# Tuning a nanobody against a plasmid maintenance system killer protein

The target is a plasmid maintenance system killer protein from Bacteroidota: MEIHFKTVKLTNLYALPFDELGKTAYSKEVVLQFKKKIDIMKYVAHINDLKKFSGLNFEKLKGRVYQDCFSIRVNKQYRIIFKELKNGSIAILILELSKHYE

The starting nanobody, numbered sequentially rather than by an antibody scheme: QVQLVESGGGLVQAGGSLRLSCAASGRTSSIYNMAWFRRAPGKEREFVAAIYWSGGSTYYTDSVKGRFTISRDHAKNTVSLQMNSLRPEDTAVYYCAAERRPNSRASPFDSWGQGTRVTVSA

Backbone model:
């Protein structure tokens, strides 16, 4: 799938080596897992194909704040929040790398 | 550019094994990931497995996990897919693909092999 990032910070978090990120709130392991999970999303043809990777814990989010949003797990603490781009192509917008909250 | 050539496909009985190989040549120092995809008759191409070229971390789709093993050899510039406990549903053309260092753009794999056919008979 085509991957877009909401912010330059998210783009850099994916595209740059950890040593080039400067100051970041995330550990090296979290950044490595973020990159790996984005790569899986790139490699599949359809969003529902993410269900073929049981370790991702792919789910549709509930509530008004995350209406039409999905998540996949990075680790026990972090998730990637994203949505489909509804422009007639199969594309994903990465919204945030977020701690798991209620 | 990176050129990719697959080999090792063929006909095998269910429960059998095959080892696919993909030789990379050209500007191989730019490789970020190597992956295997497959296309079964009448189906879309699907992801099978990938390996990070530098670190060696691997990913598998659930349907092949535990049966298939992806590996790489930096000295030979090859990636291999060891396929064990083969099933008729593994019948497909298998493609090797390379991703150069990624950016925010959508085209991760810019180099593809021609494919090698795997047929698993009942």
């Amino acid at each position: 799938m085509e991957i877009h990032f909401k912010t330059v910070k998210l783009t850099n978090l994916y595209a740059l080596p950890f040593d080039e990120l400067g100051k970041t709130a995330y550990s090296k392991e979290v950044v490595l897992q973020f990159k790996k999970k984005i790569d899986i999303m790139k490699y599949v043809a359809h969003i529902n194909d993410l269900k073929k990777f049981s370790g991702l814990n792919f789910e549709k989010l509930k509530g008004r704040v995350y209406q039409d949003c999905f998540s996949i797990r990075v680790n026990k603490q972090y998730r990637i929040i994203f949505k489909e781009l509804k422009n007639g192509s199969i594309a994903i917008l990465i919204l945030e790398l977020s701690k798991h909250y209620e | 550019q990176v050129q990719l050539v697959e080999s090792g496909g063929g006909l095998v009985q269910a429960g059998g094994s095959l080892r696919l190989s993909c030789a990379a040549s050209g500007r191989t120092s730019s490789i970020y990931n190597m992956a295997w995809f497959r296309r079964a008759p009448g189906k879309e191409r699907e992801f099978v497995a990938a390996i990070y070229w530098s670190g060696g971390s691997t990913y598998y789709t659930d349907s092949v996990k535990g049966r298939f093993t992806i590996s790489r050899d930096h000295a030979k510039n090859t990636v291999s897919l060891q396929m064990n406990s083969l099933r008729p549903e593994d019948t497909a053309v298998y493609y090797c693909a390379a991703e150069r260092r990624p950016n925010s753009r959508a085209s991760p794999f810019d180099s593809w092999g021609q494919g090698t056919r795997v047929t698993v008979s009942a």

Nothing here has been measured at the bench; every structure and every effect on binding is a model's prediction.

## 1. Positions 33 and 52

Problem: Would you expect p.Asn33Asp and p.Tyr52Phe to loosen the starting nanobody's hold on the target?

Solution: Yes, the predicted hold loosens greatly. In the starting design, Asn33 in CDR1 hydrogen-bonds to target Tyr43, while Tyr52 in CDR2 lies against target Lys36 and hydrogen-bonds to target Asp39. The swaps add a negative charge and remove a hydroxyl, but the variant cannot be placed reliably on the target, so neither can be singled out. The starting design remains the baseline.

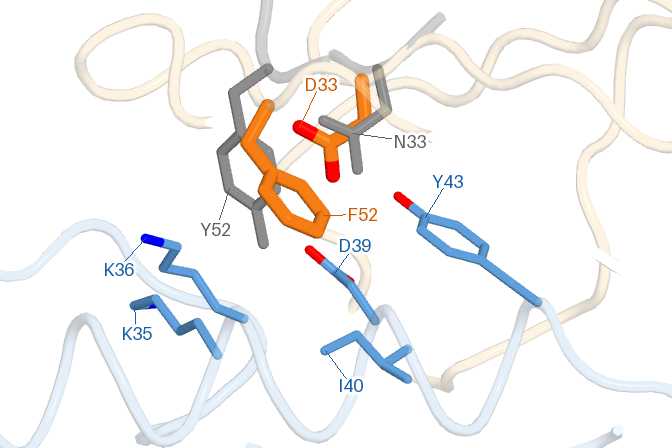
The p.Tyr52Phe and p.Asn33Asp swaps, with old side chains in gray, new ones in orange, and target residues including Lys36, Asp39 and Tyr43 in blue. Throughout, dashed lines are the polar contacts of just the one model drawn; only those that persist from model to model count as bonds in the text.

## 2. Positions 59 and 105

Problem: Is the variant with p.Tyr59Val and p.Arg105Ser worse at binding than the baseline?

Solution: No, it is predicted to be far better. In CDR2, Val59 keeps tyrosine's contacts with target Lys36 and Ile40 and also reaches target Phe53. The neighboring Thr58 gains a backbone hydrogen bond to target Lys36, although binder Glu99 loses its bond to target Tyr43. In CDR3, Ser105 grazes target Glu2, where arginine had no lasting partner.

The compact valine may let CDR2 settle closer to the target helix, but the swaps share the credit. Both enter the baseline.

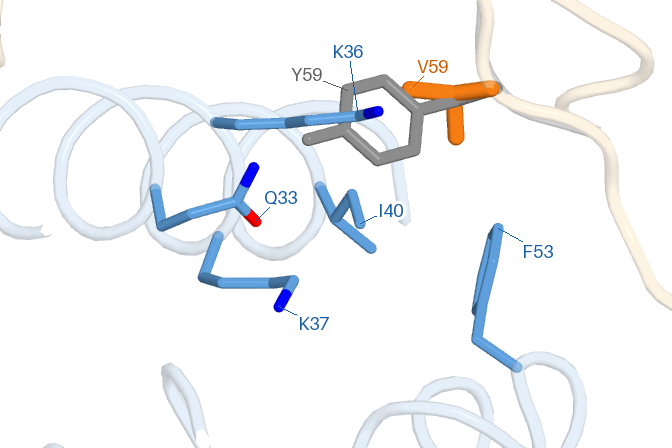
The p.Tyr59Val swap among target Lys36, Ile40 and Phe53.

## 3. Positions 59 and 104

Problem: Would the variant with p.Val59Met and p.Ser104Trp bind more weakly than the baseline, or more strongly?

Solution: Probably neither; the predictions are roughly equal. Ser104 in CDR3 touches target Ile3 and pairs with it backbone to backbone. Tryptophan keeps this and spreads over target Phe5, Thr11 and Tyr14, while Met59 trades target Phe53 for Tyr43. Covering more surface brings no clear net benefit, and the baseline stays.

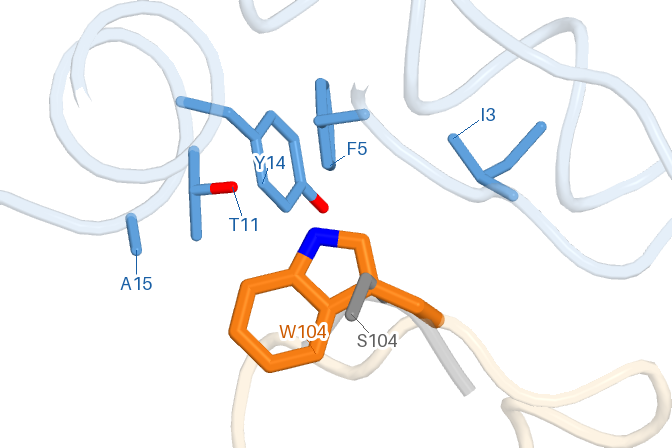
The p.Ser104Trp swap beside target Ile3, Phe5, Thr11 and Tyr14.

## 4. Positions 59 and 104

Problem: Give a verdict on p.Val59Tyr with p.Ser104Val: tighter, looser, or the same binding?

Solution: Looser, the model says. Val104 keeps the backbone bond to target Ile3 and adds contact with target Phe5 and Tyr14, but restoring Tyr59 gives up target Phe53. Together with variant 2, this suggests that a bulky ring suits position 59 less well than valine. Neither swap is kept.

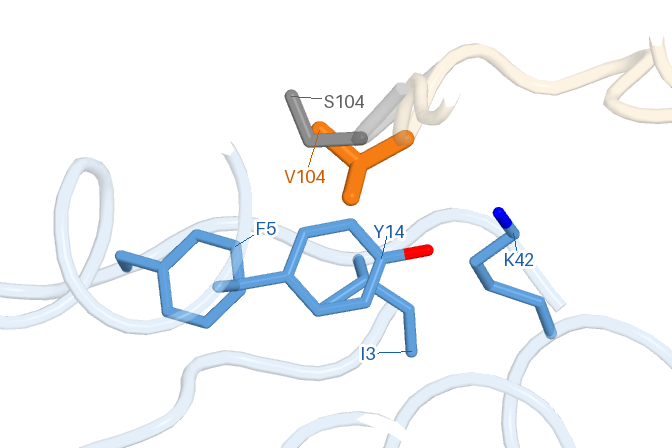
The p.Ser104Val swap near target Ile3, Phe5 and Tyr14.

## 5. Positions 103 and 106

Problem: If we swap in p.Asn103Tyr and p.Ala106Leu, does the binder hold onto the target any differently?

Solution: Not really; predicted binding is about the same. In CDR3, Tyr103 leans on target Tyr14 and Ala15, replacing Asn103's backbone hydrogen bond to target Lys42. Leu106 touches target Glu2 just as alanine does. Elsewhere, binder Tyr32 and Ser104 lose their hydrogen bonds to target Asp39 and Ile3, respectively. New packing may simply offset lost bonds. The baseline is unchanged.

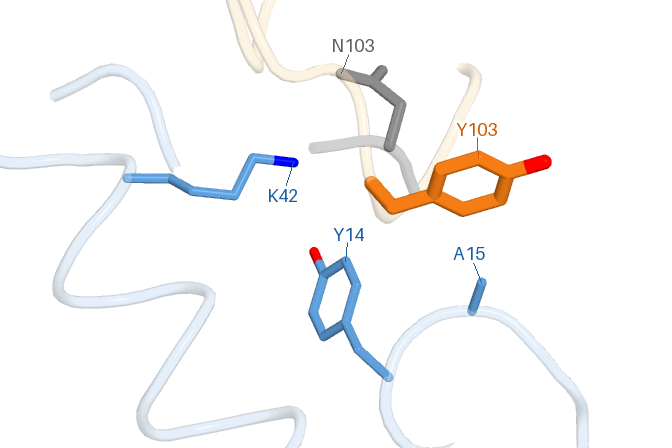
The p.Asn103Tyr swap with target Tyr14, Ala15 and Lys42.

## 6. Positions 52 and 59

Problem: How does the variant with p.Tyr52Phe and p.Val59Tyr bind compared with the baseline?

Solution: It is predicted to bind much more weakly, with no dependable bound arrangement. Phe52 lacks the hydroxyl that Tyr52 offers target Asp39, and Tyr59 puts a large ring where valine fits against target Lys36, Ile40 and Phe53. Each swap has already appeared in a weaker variant, so both may contribute. Both are dropped.

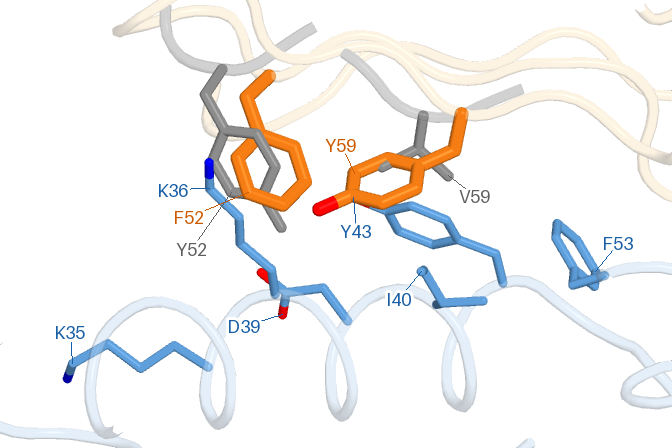
The p.Tyr52Phe and p.Val59Tyr swaps facing target Lys36, Asp39, Ile40 and Phe53.

## 7. Positions 52 and 104

Problem: Would you expect p.Tyr52Asn and p.Ser104Thr to loosen the binder's hold?

Solution: No, they tighten it in the model. Thr104 keeps the backbone pairing with target Ile3, adds a side-chain hydrogen bond to that residue's backbone, and nestles against target Phe5 and Tyr14. Threonine carries both a hydroxyl and a methyl group, a plausible match for a strand edge flanked by aromatic rings.

Asn52 gives up tyrosine's contacts with target Lys36 and Asp39, and binder Ser57 loses its bond to that lysine. However, binder Tyr32 now rests against target Asp39, Asn33 hydrogen-bonds to it, and binder Glu99 regains target Tyr43. These gains may cover the loss. Both swaps join the baseline.

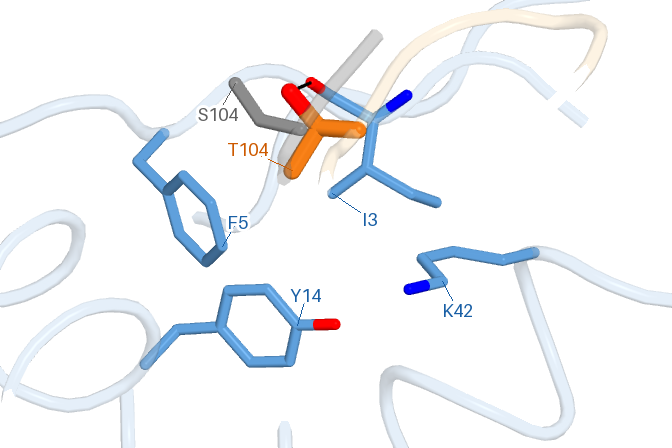
The p.Ser104Thr swap alongside target Ile3, Phe5 and Tyr14.

## 8. Positions 33 and 52

Problem: Is the variant with p.Asn33Asp and p.Asn52Tyr worse at binding than the baseline?

Solution: No, its computed binding is better. Where Asn52 has no steady partner, Tyr52 lies against target Lys36 and Asp39 and hydrogen-bonds to the latter. Binder Ser57 recovers its bond to target Lys36, and framework Glu46 gains a salt bridge to target Lys52. Target Tyr43 picks up binder Val59 while losing binder Glu99 and Pro108.

Asp33 still bonds to target Tyr43, but exchanges its bond to target Asp39 for a close approach of like charges. The returning tyrosine may therefore drive the gain, with aspartate merely tolerated, though neither is tested alone. Both are carried forward.

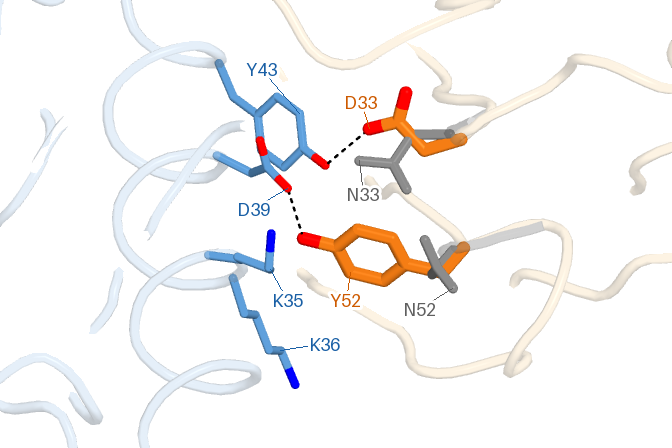
The p.Asn33Asp and p.Asn52Tyr swaps near target Lys36, Asp39 and Tyr43.

## 9. Positions 32 and 108

Problem: Would the variant with p.Tyr32Asn and p.Pro108Arg bind more weakly than the baseline, or more strongly?

Solution: Much more weakly, by prediction. Tyr32 in CDR1 touches and hydrogen-bonds to target Asp39, and Pro108 in CDR3 rests on target Lys42. Neither replacement finds a lasting partner. Backbone bonds from binder Thr58, Asn103 and Thr104 also vanish, suggesting a disturbance that spreads across the loops. The baseline stands.

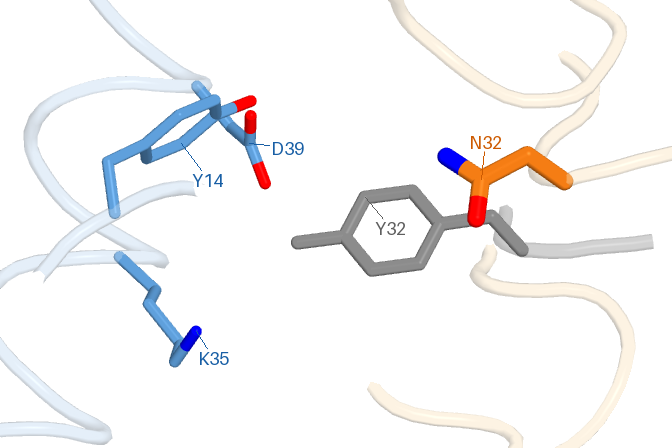
The p.Tyr32Asn swap with target Tyr14, Lys35 and Asp39.

## 10. Positions 52 and 57

Problem: What is the verdict on p.Tyr52His with p.Ser57Tyr: tighter, looser, or the same?

Solution: Far looser, as modelled. His52 loses tyrosine's contacts with target Lys36 and Asp39. Also in CDR2, Tyr57 replaces serine's hydrogen bond to target Lys36 with packing against target Leu32 and Lys36, and bonds to target Asp39 itself. Reaching that aspartate from another position apparently does not replace the original arrangement. Neither swap is kept.

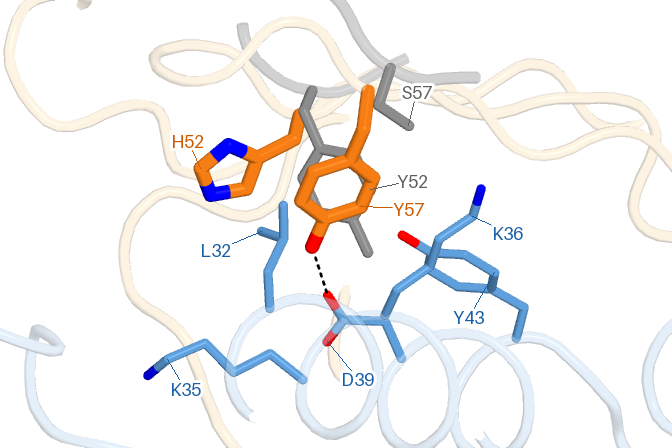
The p.Ser57Tyr and p.Tyr52His swaps beside target Leu32, Lys36 and Asp39.

## 11. Positions 108 and 109

Problem: With p.Pro108Gln and p.Phe109Lys swapped in, does the binder hold on any differently?

Solution: Yes, it is predicted to lose much of its hold, and no trustworthy complex emerges. In the baseline's CDR3, Pro108 sits against target Lys42 and Phe109 against target Tyr43. Flexible polar side chains are probably poor substitutes for these nonpolar rings, and the new lysine could also repel target Lys42. The baseline stays.

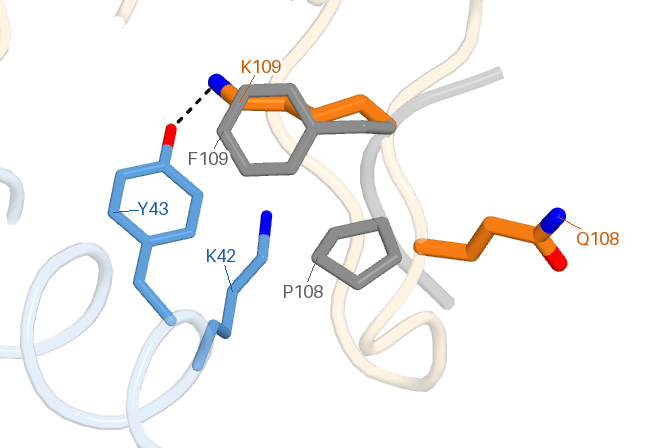
The p.Phe109Lys and p.Pro108Gln swaps with target Lys42 and Tyr43.

## 12. Positions 59 and 108

Problem: How does binding with p.Val59Trp and p.Pro108Leu compare with the baseline?

Solution: It is weaker in the model, and the nanobody docks differently. Leu108 keeps proline's contact with target Lys42, reaches target Ile3, Phe5 and Tyr14, and pairs with the Ile3 backbone. Trp59, however, retains only target Tyr43, losing valine's contacts with Lys36, Ile40 and Phe53. Its large ring may not fit the old arrangement. Both swaps are set aside.

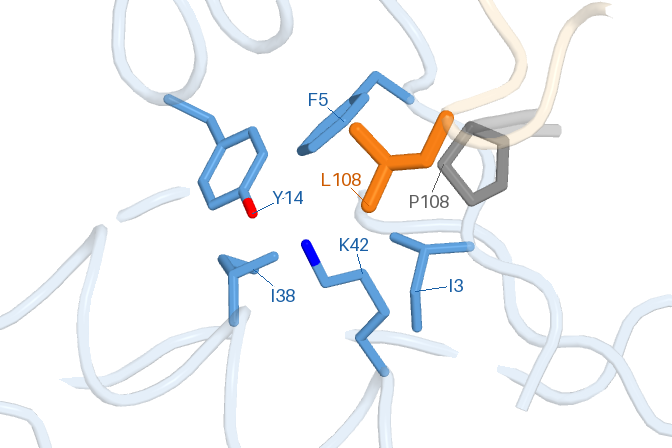
The p.Pro108Leu swap near target Ile3, Phe5, Tyr14 and Lys42, with the old binder laid onto the new pose.

## 13. Positions 32 and 106

Problem: Would you expect p.Tyr32Asp and p.Ala106Ile to loosen the binder's hold?

Solution: Yes, the predicted hold loosens sharply. Ile106, like alanine, only brushes target Glu2. Asp32 loses tyrosine's contact with target Asp39 and may be repelled by it. CDR3 also loses Pro102's contact with target Tyr14 and its backbone bonds to target Lys42 and Ile3. The resemblance to variant 9 suggests that Tyr32 helps support CDR3. The baseline is retained.

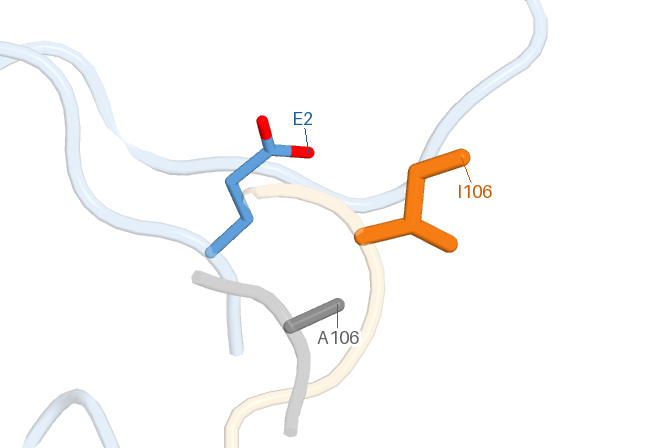
The p.Ala106Ile swap next to target Glu2.

## 14. Positions 102 and 106

Problem: Is the variant with p.Pro102Asp and p.Ala106Asp worse at binding than the baseline?

Solution: Yes, far worse by prediction, with no convincing placement on the target. In the baseline, Pro102 rests against target Tyr14, and Ala106 skims target Glu2. Losing proline could cost both ring packing and loop stiffness, while Asp106 would bring an acid near another acid. Either explanation is only an inference. Neither swap is kept.

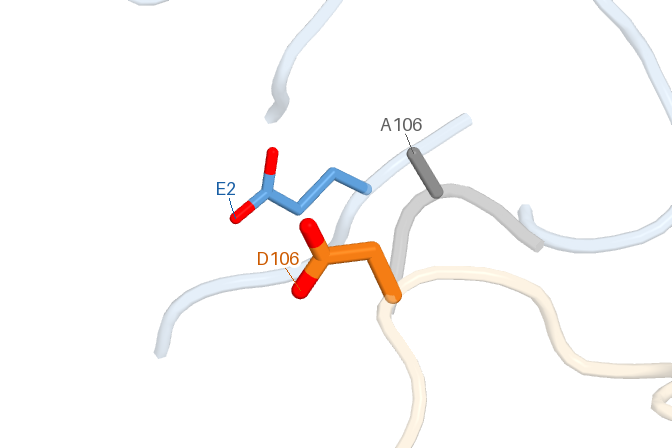
The p.Ala106Asp swap beside target Glu2, with the variant laid onto the earlier design's pose.

## 15. Positions 58 and 103

Problem: Would p.Thr58Trp with p.Asn103Glu make binding weaker or stronger?

Solution: Much weaker, the model expects, and it cannot settle on a bound structure. Binder Thr58 and Asn103 bond to target Lys36 and Lys42, respectively, through backbone atoms that the replacements also have. The baseline's contacts therefore do not explain the loss. Both swaps are dropped.

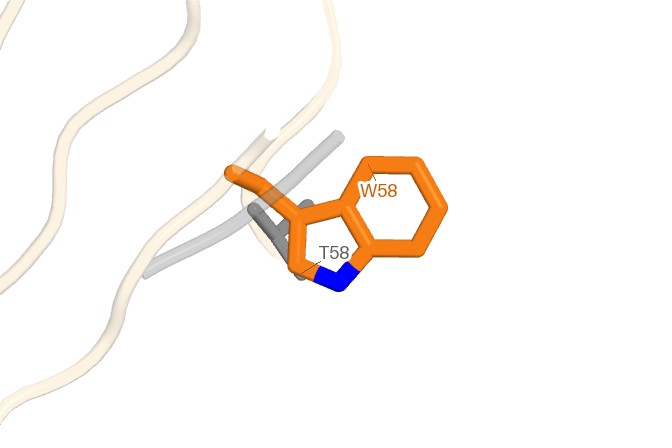
The p.Thr58Trp swap, with no target residue close enough to be drawn.

## 16. Positions 102 and 108

Problem: Give a verdict on p.Pro102Trp with p.Pro108Gln: tighter, looser, or the same binding?

Solution: Far looser in the prediction, with the binder's position left uncertain. The swaps remove the prolines that meet target Tyr14 and Lys42. Because proline restricts the backbone, these residues may shape CDR3 as well as supply contact surface, which would fit the earlier losses at both positions. The baseline stands.

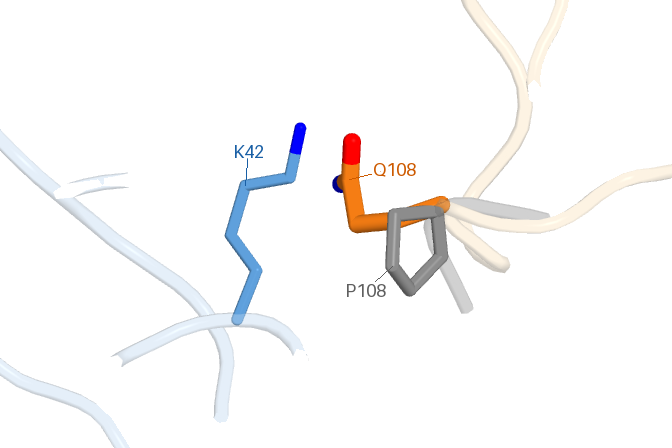
The p.Pro108Gln swap near target Lys42, with the variant laid onto the earlier design's pose.

## 17. Positions 52 and 103

Problem: If we swap in p.Tyr52Phe and p.Asn103Ser, does the binder hold on any differently?

Solution: Yes, its predicted hold falls steeply, and no reliable complex forms. Ser103 could in principle keep asparagine's backbone bond to target Lys42, but Phe52 cannot reproduce tyrosine's bond to target Asp39. Every Phe52 variant has fared badly, although always with a second swap. Since Asn52 is tolerated in variant 7, the trouble may be a wholly nonpolar ring beside that charged aspartate. The baseline stays.

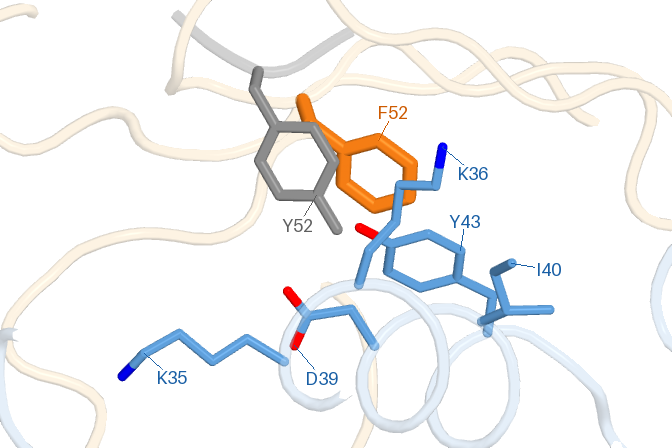
The p.Tyr52Phe swap facing target Lys36, Asp39 and Tyr43.

## 18. Positions 99 and 106

Problem: How does the variant with p.Glu99Gln and p.Ala106Arg bind compared with the baseline?

Solution: It is predicted to bind more weakly. Glu99 in CDR3 sits near the like charge of target Asp39 but forms a salt bridge with target Lys42. Glutamine removes that repulsion while reducing the bridge to a hydrogen bond. Arg106 loses alanine's faint touch on target Glu2 and gains no salt bridge. Glu99's charge may be worth its cost, though arginine could share the blame. Neither swap is kept.

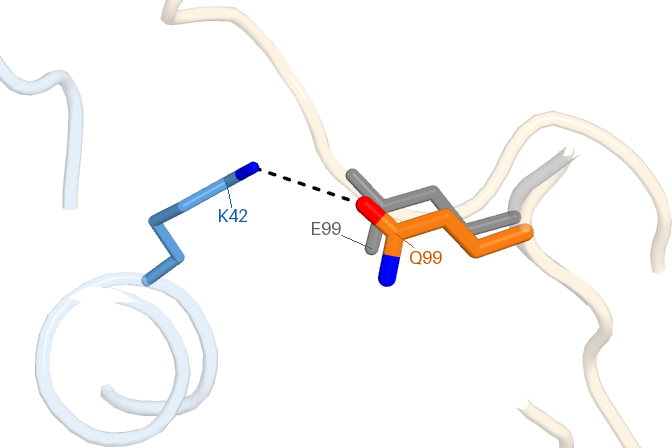
The p.Glu99Gln swap with target Lys42.

## 19. Positions 58 and 103

Problem: Would you expect p.Thr58Tyr and p.Asn103Val to loosen the binder's hold?

Solution: No, the predicted hold is essentially unchanged. Tyr58 and Val103 preserve the backbone hydrogen bonds to target Lys36 and Lys42. Backbone contacts seem to allow some freedom of side chain, although variant 15 shows that it has limits. With no clear gain, the baseline stays.

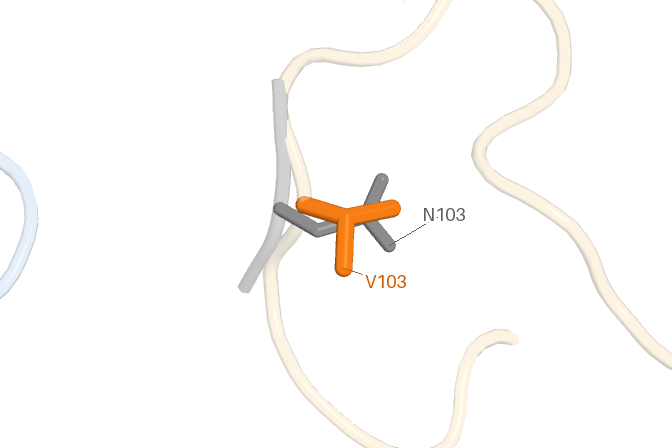
The p.Asn103Val swap, with no target residue near enough to show.

## What this target wants from a binder

The best design overall is variant 8: QVQLVESGGGLVQAGGSLRLSCAASGRTSSIYDMAWFRRAPGKEREFVAAIYWSGGSTVYTDSVKGRFTISRDHAKNTVSLQMNSLRPEDTAVYYCAAERRPNTSASPFDSWGQGTRVTVSA

It differs from the start by p.Asn33Asp, p.Tyr59Val, p.Ser104Thr and p.Arg105Ser. It is predicted to bind far better, with a confidently modelled interface.

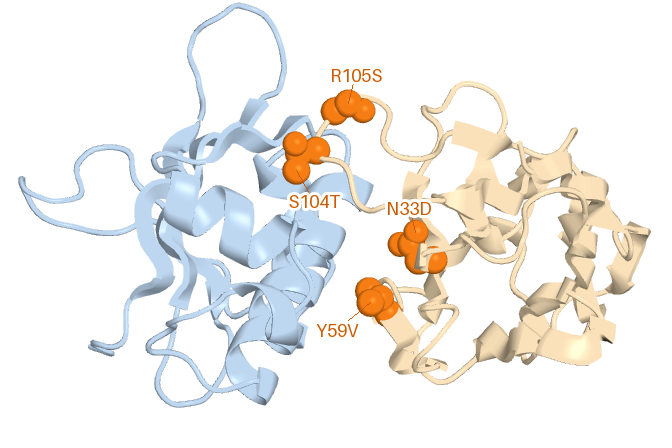
The final complex, with the target in pale blue, the binder in pale orange, and side chains that differ from the start as orange spheres.

The predictions favor a binder that covers the target helix bearing Lys36, Asp39, Ile40, Lys42 and Tyr43. Tyrosines at binder positions 32 and 52 offer target Asp39 both packing and hydrogen bonds, Ser57 bonds to target Lys36, and Glu99 pairs with target Lys42. Position 59 does best with a compact hydrophobic residue such as valine, which reaches target Ile40 and Phe53. Framework residues, including Glu46, Phe47 and Asp62, extend the interface around target Lys52 and Phe53, though no variant tests them.

In CDR3, the predictions favor threonine at 104, where it bonds to the target strand at Ile3 and meets target Phe5 and Tyr14. They also favor keeping the rings of Pro102, Pro108 and Phe109. Binder positions 58 and 103 work through their backbones and accept some substitutions.

Because all swaps come in pairs, these preferences remain inferences. The predictions argue against phenylalanine or histidine at binder position 52, large aromatics at 59, small polar residues at 32, and replacing the CDR3 prolines. They give little reason to add bulk just to touch more of the target.